# Fitting a helical minibinder to a methionine sulfoxide reductase

A surface that mixes greasy, aromatic and charged side chains poses a chemical problem: a binder must cover the nonpolar parts without stranding polar groups away from water. Such a site, formed from loops, strands and some helix, lay on peptide-methionine (R)-S-oxide reductase from the Parcubacteria group.

Target sequence, possibly a single domain: MNIRAWNPPHASSRRGTFHYGMKKDEELSSELRRVAREGGTEVPFTGAHLNNHKKGIYKCAICGIELFSSDTKFDSGTGWPSFTEPANLEHVELKEDRTLGQVRTEVTCKSCGAHLGHVFDDLPRFVGKAGGPKEAGGKRYCINSVCLEFEKG

Starting 90-residue binder: EEEEARRALMDALMYQFSYLYFLYRKFEKRAKKGTANEDDVKEVEKSFEKSLSDFTKNPPPGLTAEQVKKIEKSFKKMLKKFKKAYKEAQ

The two are predicted to dock like this:
């Protein structure tokens, strides 16, 4: 990867969000903690959910809130799970990131503050899926697989 | 310090893949409309080839050999899909 044309965003604290019923930090695997709490990114093409095509719901691996549905999952070829929209917009929080000469938007779990990934505005507008609007603005949610638990449905 | 450097490199990798995906989709739309030209194709190909070359020459620390190979194959596969889409839009 060539990174000479951009700087990563400055790390911002994601501490200060704690909800009853969520896993404690000591219960998190080292990789989940590194990504979700410390803002890391999993290695592409290694995530457990990348090639998962089963029907169901993807929940936050820390607090269990529903984040994404299999109905909006698609293969982007980028090495991370991709979704056209969250299962519930009120369960995610979006933060604008203007580094690197392009606008990126960080996606976090609104319930527990877990870093989930980024959303990109590069999906064709005509991509319609069950449960998603046909003209949904062309967004691609690029999510770290380690931050998700899949529940068959 | 090493962990912060790894984080920055992984974010850069996610950004680079997303950028290449964006270029591919943008160009595919233009090819379907007949507004793509050869200079656009060459620029996209150079971006893919440069990203692959930079990655293989100096892969981010902390990746296993298998992870490096998988990533290289993914760059090549994405570039191949791009060239096919352009060729079919001719």
């Amino acid at each position: 990867m060539n990174i000479r044309a951009w700087n990563p965003p400055h790390a911002s604290s994601r501490r200060g969000t704690f909800h009853y019923g969520m896993k404690k930090d000591e219960e998190l695997s080292s990789e989940l903690r590194r990504v979700a709490r410390e803002g890391g990114t999993e290695v592409p093409f290694t995530g457990a959910h990348l090639n998962n095509h089963k029907k169901g719901i993807y929940k936050c691996a820390i607090c269990g809130i529903e984040l994404f549905s299999s109905d909006t999952k698609f293969d982007s070829g980028t090495g991370w799970p991709s979704f056209t929209e969250p299962a519930n917009l009120e369960h995610v929080e979006l933060k604008e990131d203007r580094t690197l000469g392009q606008v990126r938007t960080e996606v976090t779990c609104k319930s527990c503050g877990a870093h989930l990934g980024h959303v990109f505005d590069d999906l064709p507008r005509f991509v319609g899926k069950a449960g998603g609007p046909k003209e949904a603005g062309g967004k691609r949610y690029c999510i770290n697989s380690v931050c998700l638990e899949f529940e068959k449905g | 310090e090493e962990e912060e450097a790894r984080r920055a490199l992984m974010d850069a990798l996610m950004y680079q893949f997303s950028y290449l995906y964006f270029l591919y989709r943008k160009f595919e739309k233009r090819a379907k409309k007949g507004t793509a030209n050869e200079d656009d194709v060459k620029e996209v190909e150079k971006s893919f080839e440069k990203s692959l070359s930079d990655f293989t020459k100096n892969p981010p620390p902390g990746l296993t050999a298998e992870q490096v190979k998988k990533i290289e194959k993914s760059f090549k596969k994405m570039l191949k899909k791009f060239k096919k889409a352009y060729k079919e839009a001719q």

All structures and binding outcomes here were computed, and none was measured. Each variant was compared with its parent, the best design up to that point. The first parent had no reliably predicted position on the target.

## Tyr21Phe

With Tyr21Phe applied, binding was predicted to weaken. The swap removed a hydroxyl from the binder's first helix, but neither design docked convincingly, so no contact explained the loss.

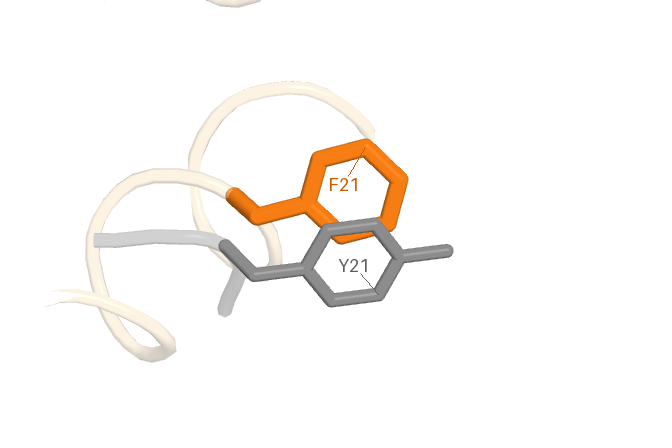
Tyr21Phe, with the old side chain gray and the new one orange; target residues, blue in these close-ups, are too distant to appear here. Only one of the repeated predictions is pictured each time, with dashes for its possible hydrogen bonds; the discussion ignores those that don't recur across predictions.

## Arg6Lys and Ile71Lys

The model suggested that Arg6Lys with Ile71Lys loosened binding. One swap kept a positive charge on helix 1, and the other added one to helix 3. The binder's placement remained uncertain, as did the cause.

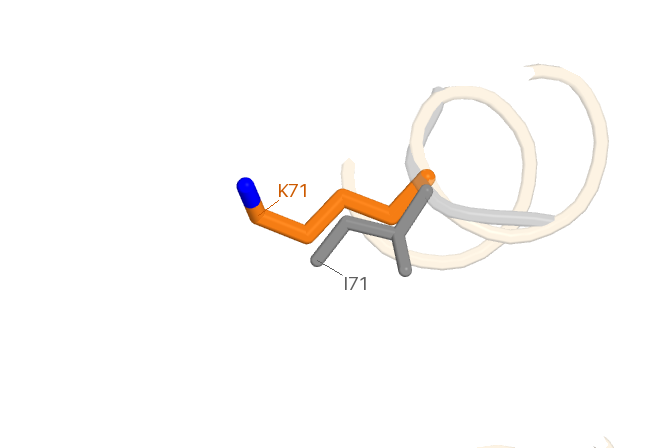
Ile71Lys, with no target residue near enough to draw.

## Leu9Val, Leu13Glu and Ile71Met

The predicted outcome of Leu9Val, Leu13Glu and Ile71Met was a loss. Valine favors helices less than leucine, and glutamate replaced a greasy side chain with a charge, but there were no dependable contacts against which to test either explanation.

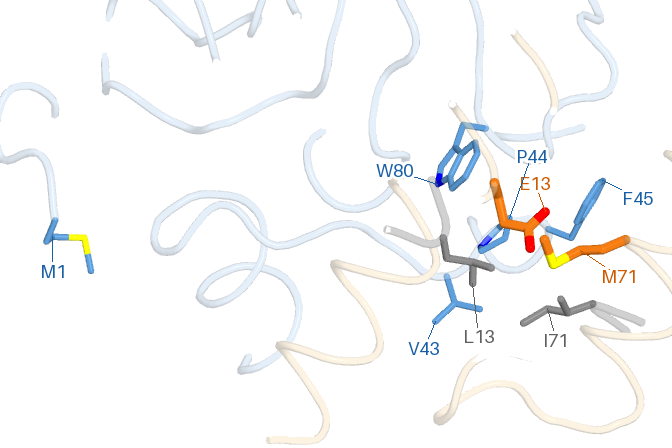
Ile71Met and Leu13Glu with target Met1, Val43, Pro44, Phe45 and Trp80.

## Ser18Tyr

Judged against the parent, the Ser18Tyr variant had a looser modeled hold. A bulky ring replaced a small side chain on helix 1, and the complex remained too ill-defined to show why that hurt.

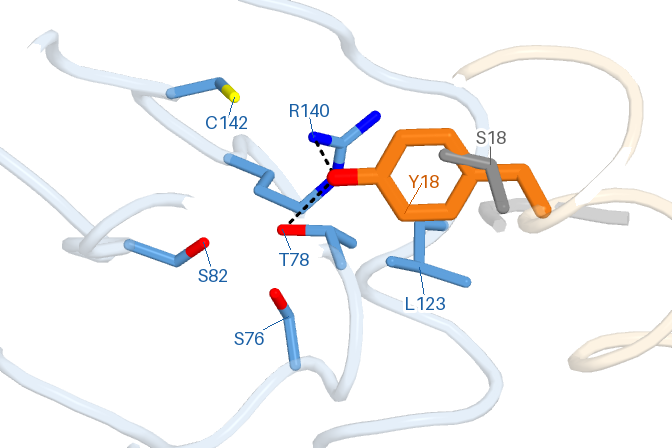
Ser18Tyr with target Ser76, Thr78, Leu123, Arg140 and Cys142.

## Arg7Leu and Leu13Gln

The variant carrying Arg7Leu and Leu13Gln was expected to bind more loosely. Helix 1 gained a leucine in one place and lost one in another, again without a credible docking arrangement to interpret.

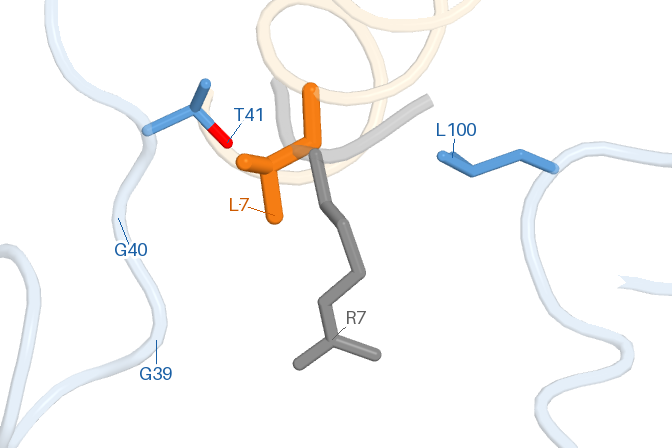
Arg7Leu with target Gly39, Gly40, Thr41 and Leu100.

## Tyr15Asp

With Tyr15Asp applied, predicted binding stayed about the same. Since neither design had a settled position, this said little about whether the site preferred a ring or an acid. The starting design remained the parent.

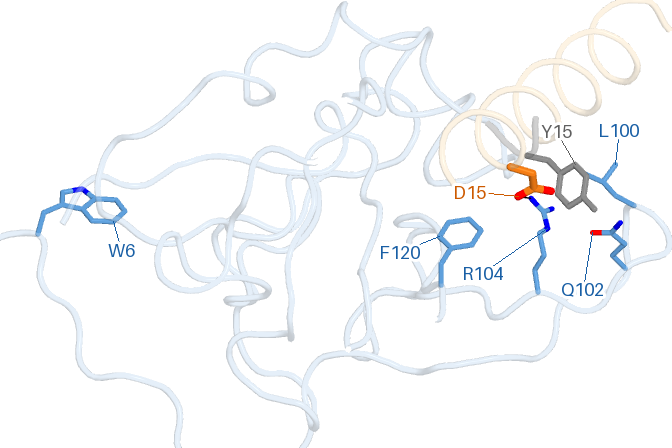
Tyr15Asp with target Trp6, Leu100, Gln102, Arg104 and Phe120.

## Met10Leu

The modeled complex suggested that Met10Leu tightened binding. The binder now took a well-defined position, with its Leu10 resting against the target's loop residues Thr41 and Val43. Leucine is branched and less flexible than methionine, and probably fitted this small nonpolar patch at a lower cost in freedom of movement. This variant became the parent.

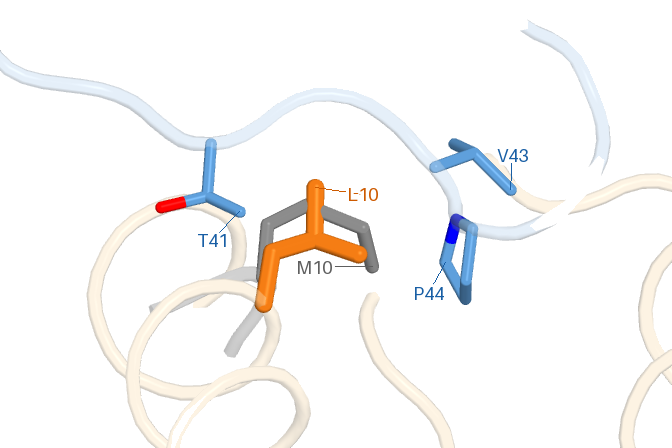
Met10Leu with target Thr41, Val43 and Pro44.

## Ser18Arg

The computed outcome of Ser18Arg was a large loss. The parent's Ser18 had lain against target Phe120 and hydrogen-bonded to target Arg140, both on strands. With arginine, the binder no longer docked reliably, plausibly because a long positive side chain crowded the site and repelled Arg140.

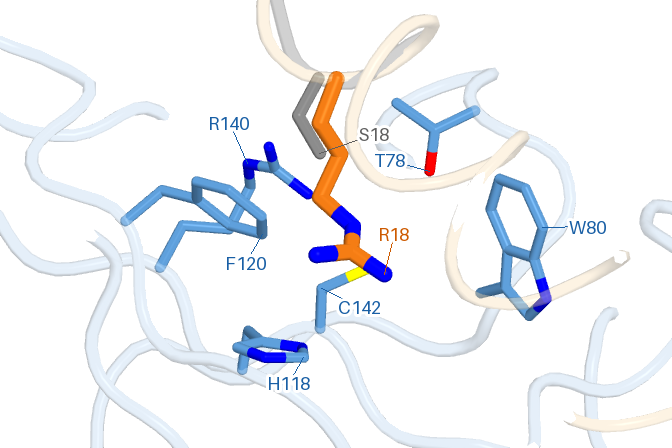
Ser18Arg with target Trp80, His118, Phe120, Arg140 and Cys142.

## Ser18Ala

Against the parent, the Ser18Ala variant's predicted hold was far looser. Alanine removed only the hydroxyl that had bonded to target Arg140, yet the defined complex disappeared. Small size was evidently not enough, and the hydrogen bond probably mattered.

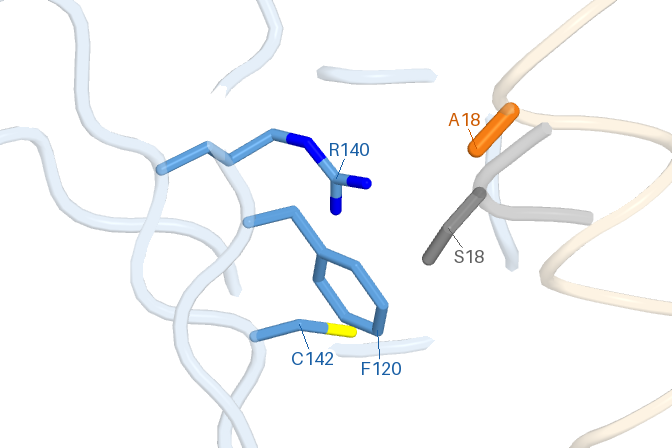
Ser18Ala with target Phe120, Arg140 and Cys142.

## Glu3Asn, Arg6Glu and Gln67Leu

Together, Glu3Asn, Arg6Glu and Gln67Leu were expected to make binding much looser. In the parent, Glu3 had formed a salt bridge with the target's helical Arg34, Arg6 had sat near that same positive charge, and Gln67 had grazed target Val43 and Thr46. Reversing the charge at position 6 might have relieved repulsion, but Glu3 was gone, and the variant found no clear placement. No single swap could be blamed.

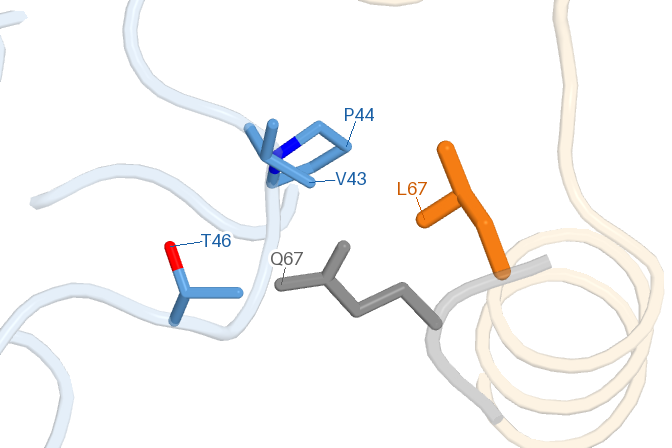
Gln67Leu with target Val43, Pro44 and Thr46.

## Arg25Met

With Arg25Met applied, modeled binding was essentially unchanged. The binder's Arg25 had only brushed target Gly131, whereas methionine lay against target Pro124, and binder Tyr21 also reached target Leu123. The extra packing brought no evident benefit, so the swap was not kept.

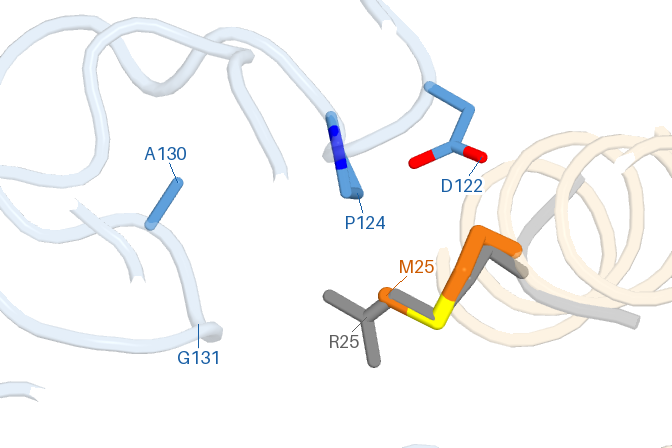
Arg25Met with target Asp122, Pro124, Ala130 and Gly131.

## Leu10Glu

The model suggested that Leu10Glu greatly loosened binding. Leucine's packing on target Thr41 and Val43 gave way to an unresolved complex. A carboxylate pressed against this patch would probably have shed water without finding a compensating charge.

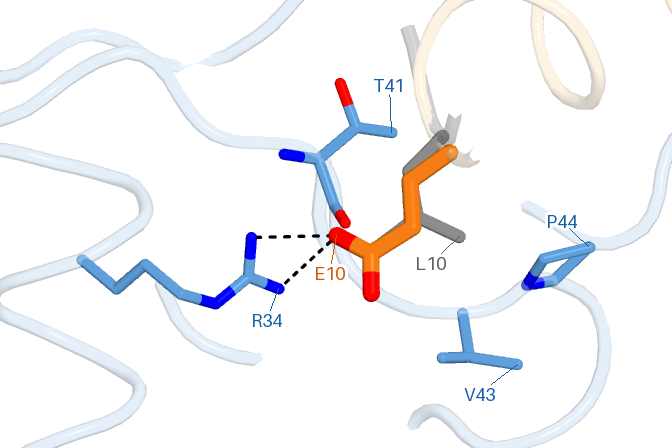
Leu10Glu with target Arg34, Thr41, Val43 and Pro44.

## Leu10Tyr, Phe22Val and Leu63Ile

The predicted outcome of Leu10Tyr, Phe22Val and Leu63Ile was a severe loss. The parent's Leu10 had covered target Thr41 and Val43, its Phe22 had met target Asp122 and Pro124, and its loop residue Leu63 had also touched Val43. Reshaping all three left no trustworthy complex. Tyrosine may have been too large, although its effect was not isolated.

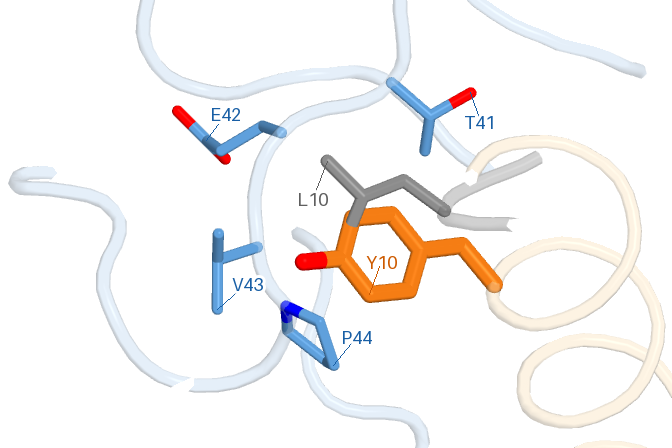
Leu10Tyr with target Thr41, Glu42, Val43 and Pro44.

## Met14Leu, Tyr21Arg and Arg25Glu

Judged against the parent, the variant with Met14Leu, Tyr21Arg and Arg25Glu had a far looser computed hold. Binder Met14 had packed against target Thr41, Trp80 and Cys142, and binder Tyr21 against target Phe74, Ser76, Thr78, Asp122 and Arg140; Arg25 had made only glancing contact. The variant could not be placed with confidence. Losing the broadly packed ring was a plausible cause, though the other swaps may have contributed.

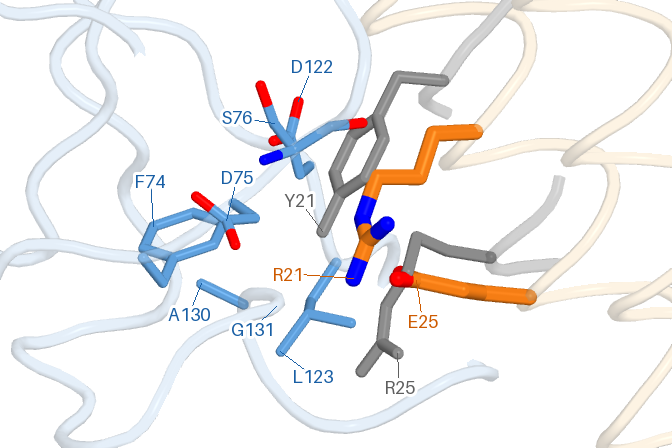
Tyr21Arg and Arg25Glu with target Phe74, Ser76, Asp122, Leu123 and Gly131.

## Arg7Asn, Ser18Asn and Tyr21Phe

The variant carrying Arg7Asn, Ser18Asn and Tyr21Phe was expected to bind much more tightly. Binder Arg7 had leaned on target Gly40, while Asn7 hydrogen-bonded to target Arg34. Asn18 kept serine's contact with target Phe120 and its hydrogen bond to Arg140, adding a backbone hydrogen bond to that arginine and packing on both it and Cys142. A short amide, able to donate and accept hydrogen bonds, seemed well suited there.

Binder Phe21 retained tyrosine's neighbors and added target Leu123, and binder Tyr15 gained contact with target Leu100. Tyr21Phe alone had fared worse in the starting design, so either its value depended on context or its companions carried it. All three swaps entered the new parent.

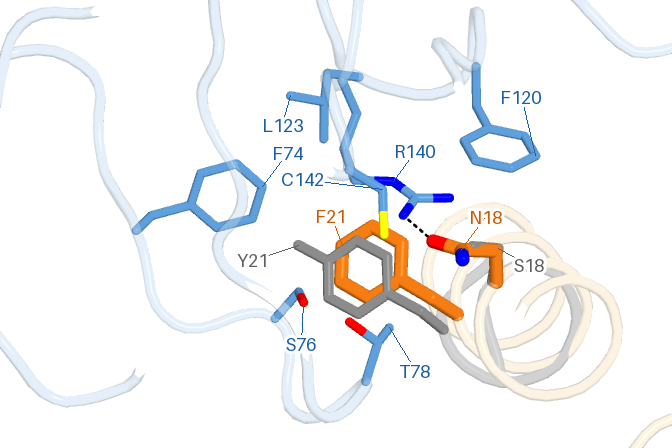
Tyr21Phe and Ser18Asn with target Phe74, Ser76, Thr78, Phe120, Leu123, Arg140 and Cys142.

## Met14Glu and Arg25Gln

With Met14Glu and Arg25Gln applied, binding was predicted to strengthen. Binder Glu14 kept methionine's packing on target Thr41 and Trp80 and gave up Cys142, but formed a salt bridge with Arg104 and a hydrogen bond to His118. Unlike the nonpolar patch facing position 10, this spot offered a carboxylate partners, which probably repaid the cost of shedding water.

At binder position 25, glutamine touched target Asp122 in place of Leu123 and Pro124, while binder Asn18 lost its backbone hydrogen bond to target Arg140. The swaps were not tested separately, and both passed into the new parent.

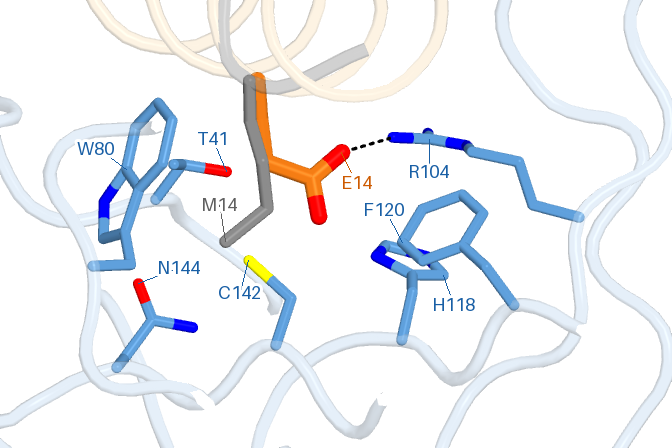
Met14Glu with target Thr41, Trp80, Arg104, His118 and Cys142.

## Ala12Arg, Leu13Phe and Asn18Gln

The model suggested that Ala12Arg, Leu13Phe and Asn18Gln loosened binding drastically. The parent's Ala12 had skimmed target Leu100, its Leu13 had rested on target Pro44, and its Asn18 had bonded to target Arg140 beside Phe120 and Cys142. Every swap added bulk, and the binder lost its defined position. Glutamine's extra methylene may have misplaced the amide, but crowding at either of the other sites was also possible.

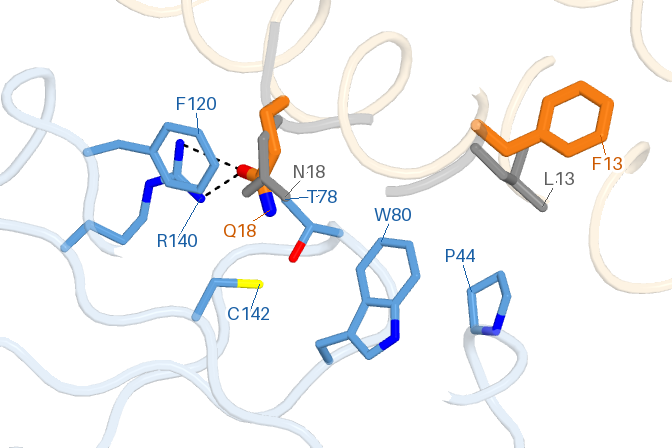
Asn18Gln and Leu13Phe with target Pro44, Trp80, Phe120, Arg140 and Cys142.

## Phe17Trp and Phe22Met

The computed outcome of Phe17Trp with Phe22Met was a loss. Binder Trp17 kept phenylalanine's contacts with target Thr78 and Trp80 but lost Phe45, and binder Asn18 slipped away from target Cys142. Binder Met22 packed on target Asp122, which Phe22 had only grazed, and binder Glu3 no longer lay near the like-charged target Glu38. These apparent gains did not compensate, perhaps because the larger ring had shifted the helix. The parent was retained.

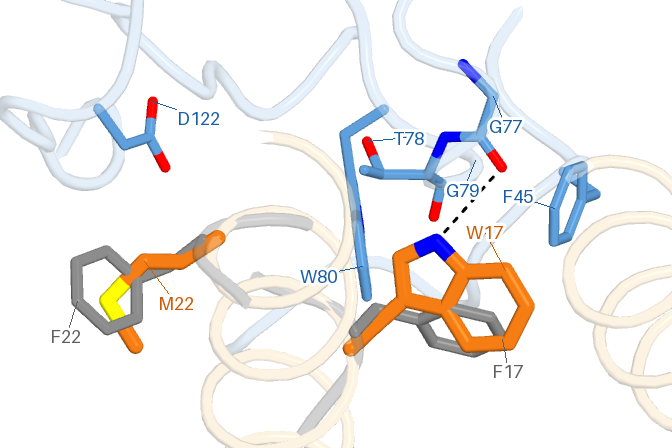
Phe17Trp and Phe22Met with target Phe45, Thr78, Trp80 and Asp122.

## The resulting design

The best design carried Arg7Asn, Met10Leu, Met14Glu, Ser18Asn, Tyr21Phe and Arg25Gln. Its interface was confidently modeled, and its predicted binding was far better than at the start.

Final sequence: EEEEARNALLDALEYQFNYLFFLYQKFEKRAKKGTANEDDVKEVEKSFEKSLSDFTKNPPPGLTAEQVKKIEKSFKKMLKKFKKAYKEAQ

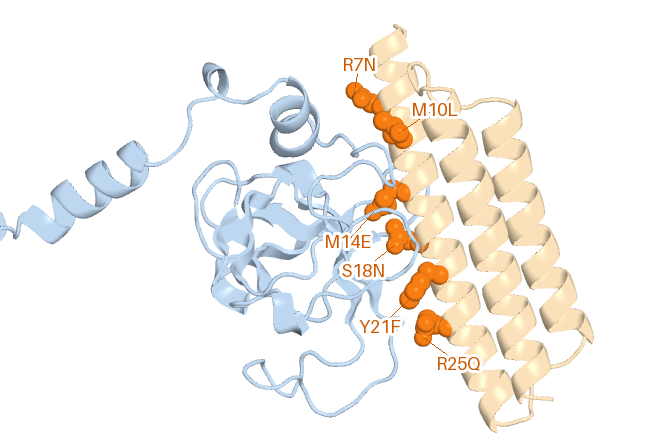
The whole final complex, with the target pale blue, the binder pale orange and the side chains that differ from the start as orange spheres.

## What this target wants from a binder

The predictions favored one face of helix 1, with nonpolar and polar side chains each matched to their surroundings. Binder position 10 suited leucine against target Thr41 and Val43, and Leu13 covered neighboring Pro44. Binder Phe17 spanned target Phe45, Thr78 and Trp80, while a ring at position 21 lay among target Ser76, Thr78, Asp122, Leu123 and Arg140. The binder's Leu63, Gln67, Lys70, Ile71 and Ser74 added packing along the target loop from Val43 to Thr46.

The favored polar residues had specific partners. Binder Asn7 met target Arg34, binder Asp11 and Glu14 paired with target Arg104, and position 18 suited a short hydrogen-bonding side chain facing target Arg140. The support for Asn7, Glu14, Asn18 and Phe21 came from combined swaps, and Asp11 was never varied. Position 25 appeared more tolerant.

The predictions argued most clearly against an acid at position 10, and against a long cation or the loss of the polar group at position 18. Less directly, they disfavored extra bulk at positions 10, 13, 17 and 18, and removal of the ring at position 21.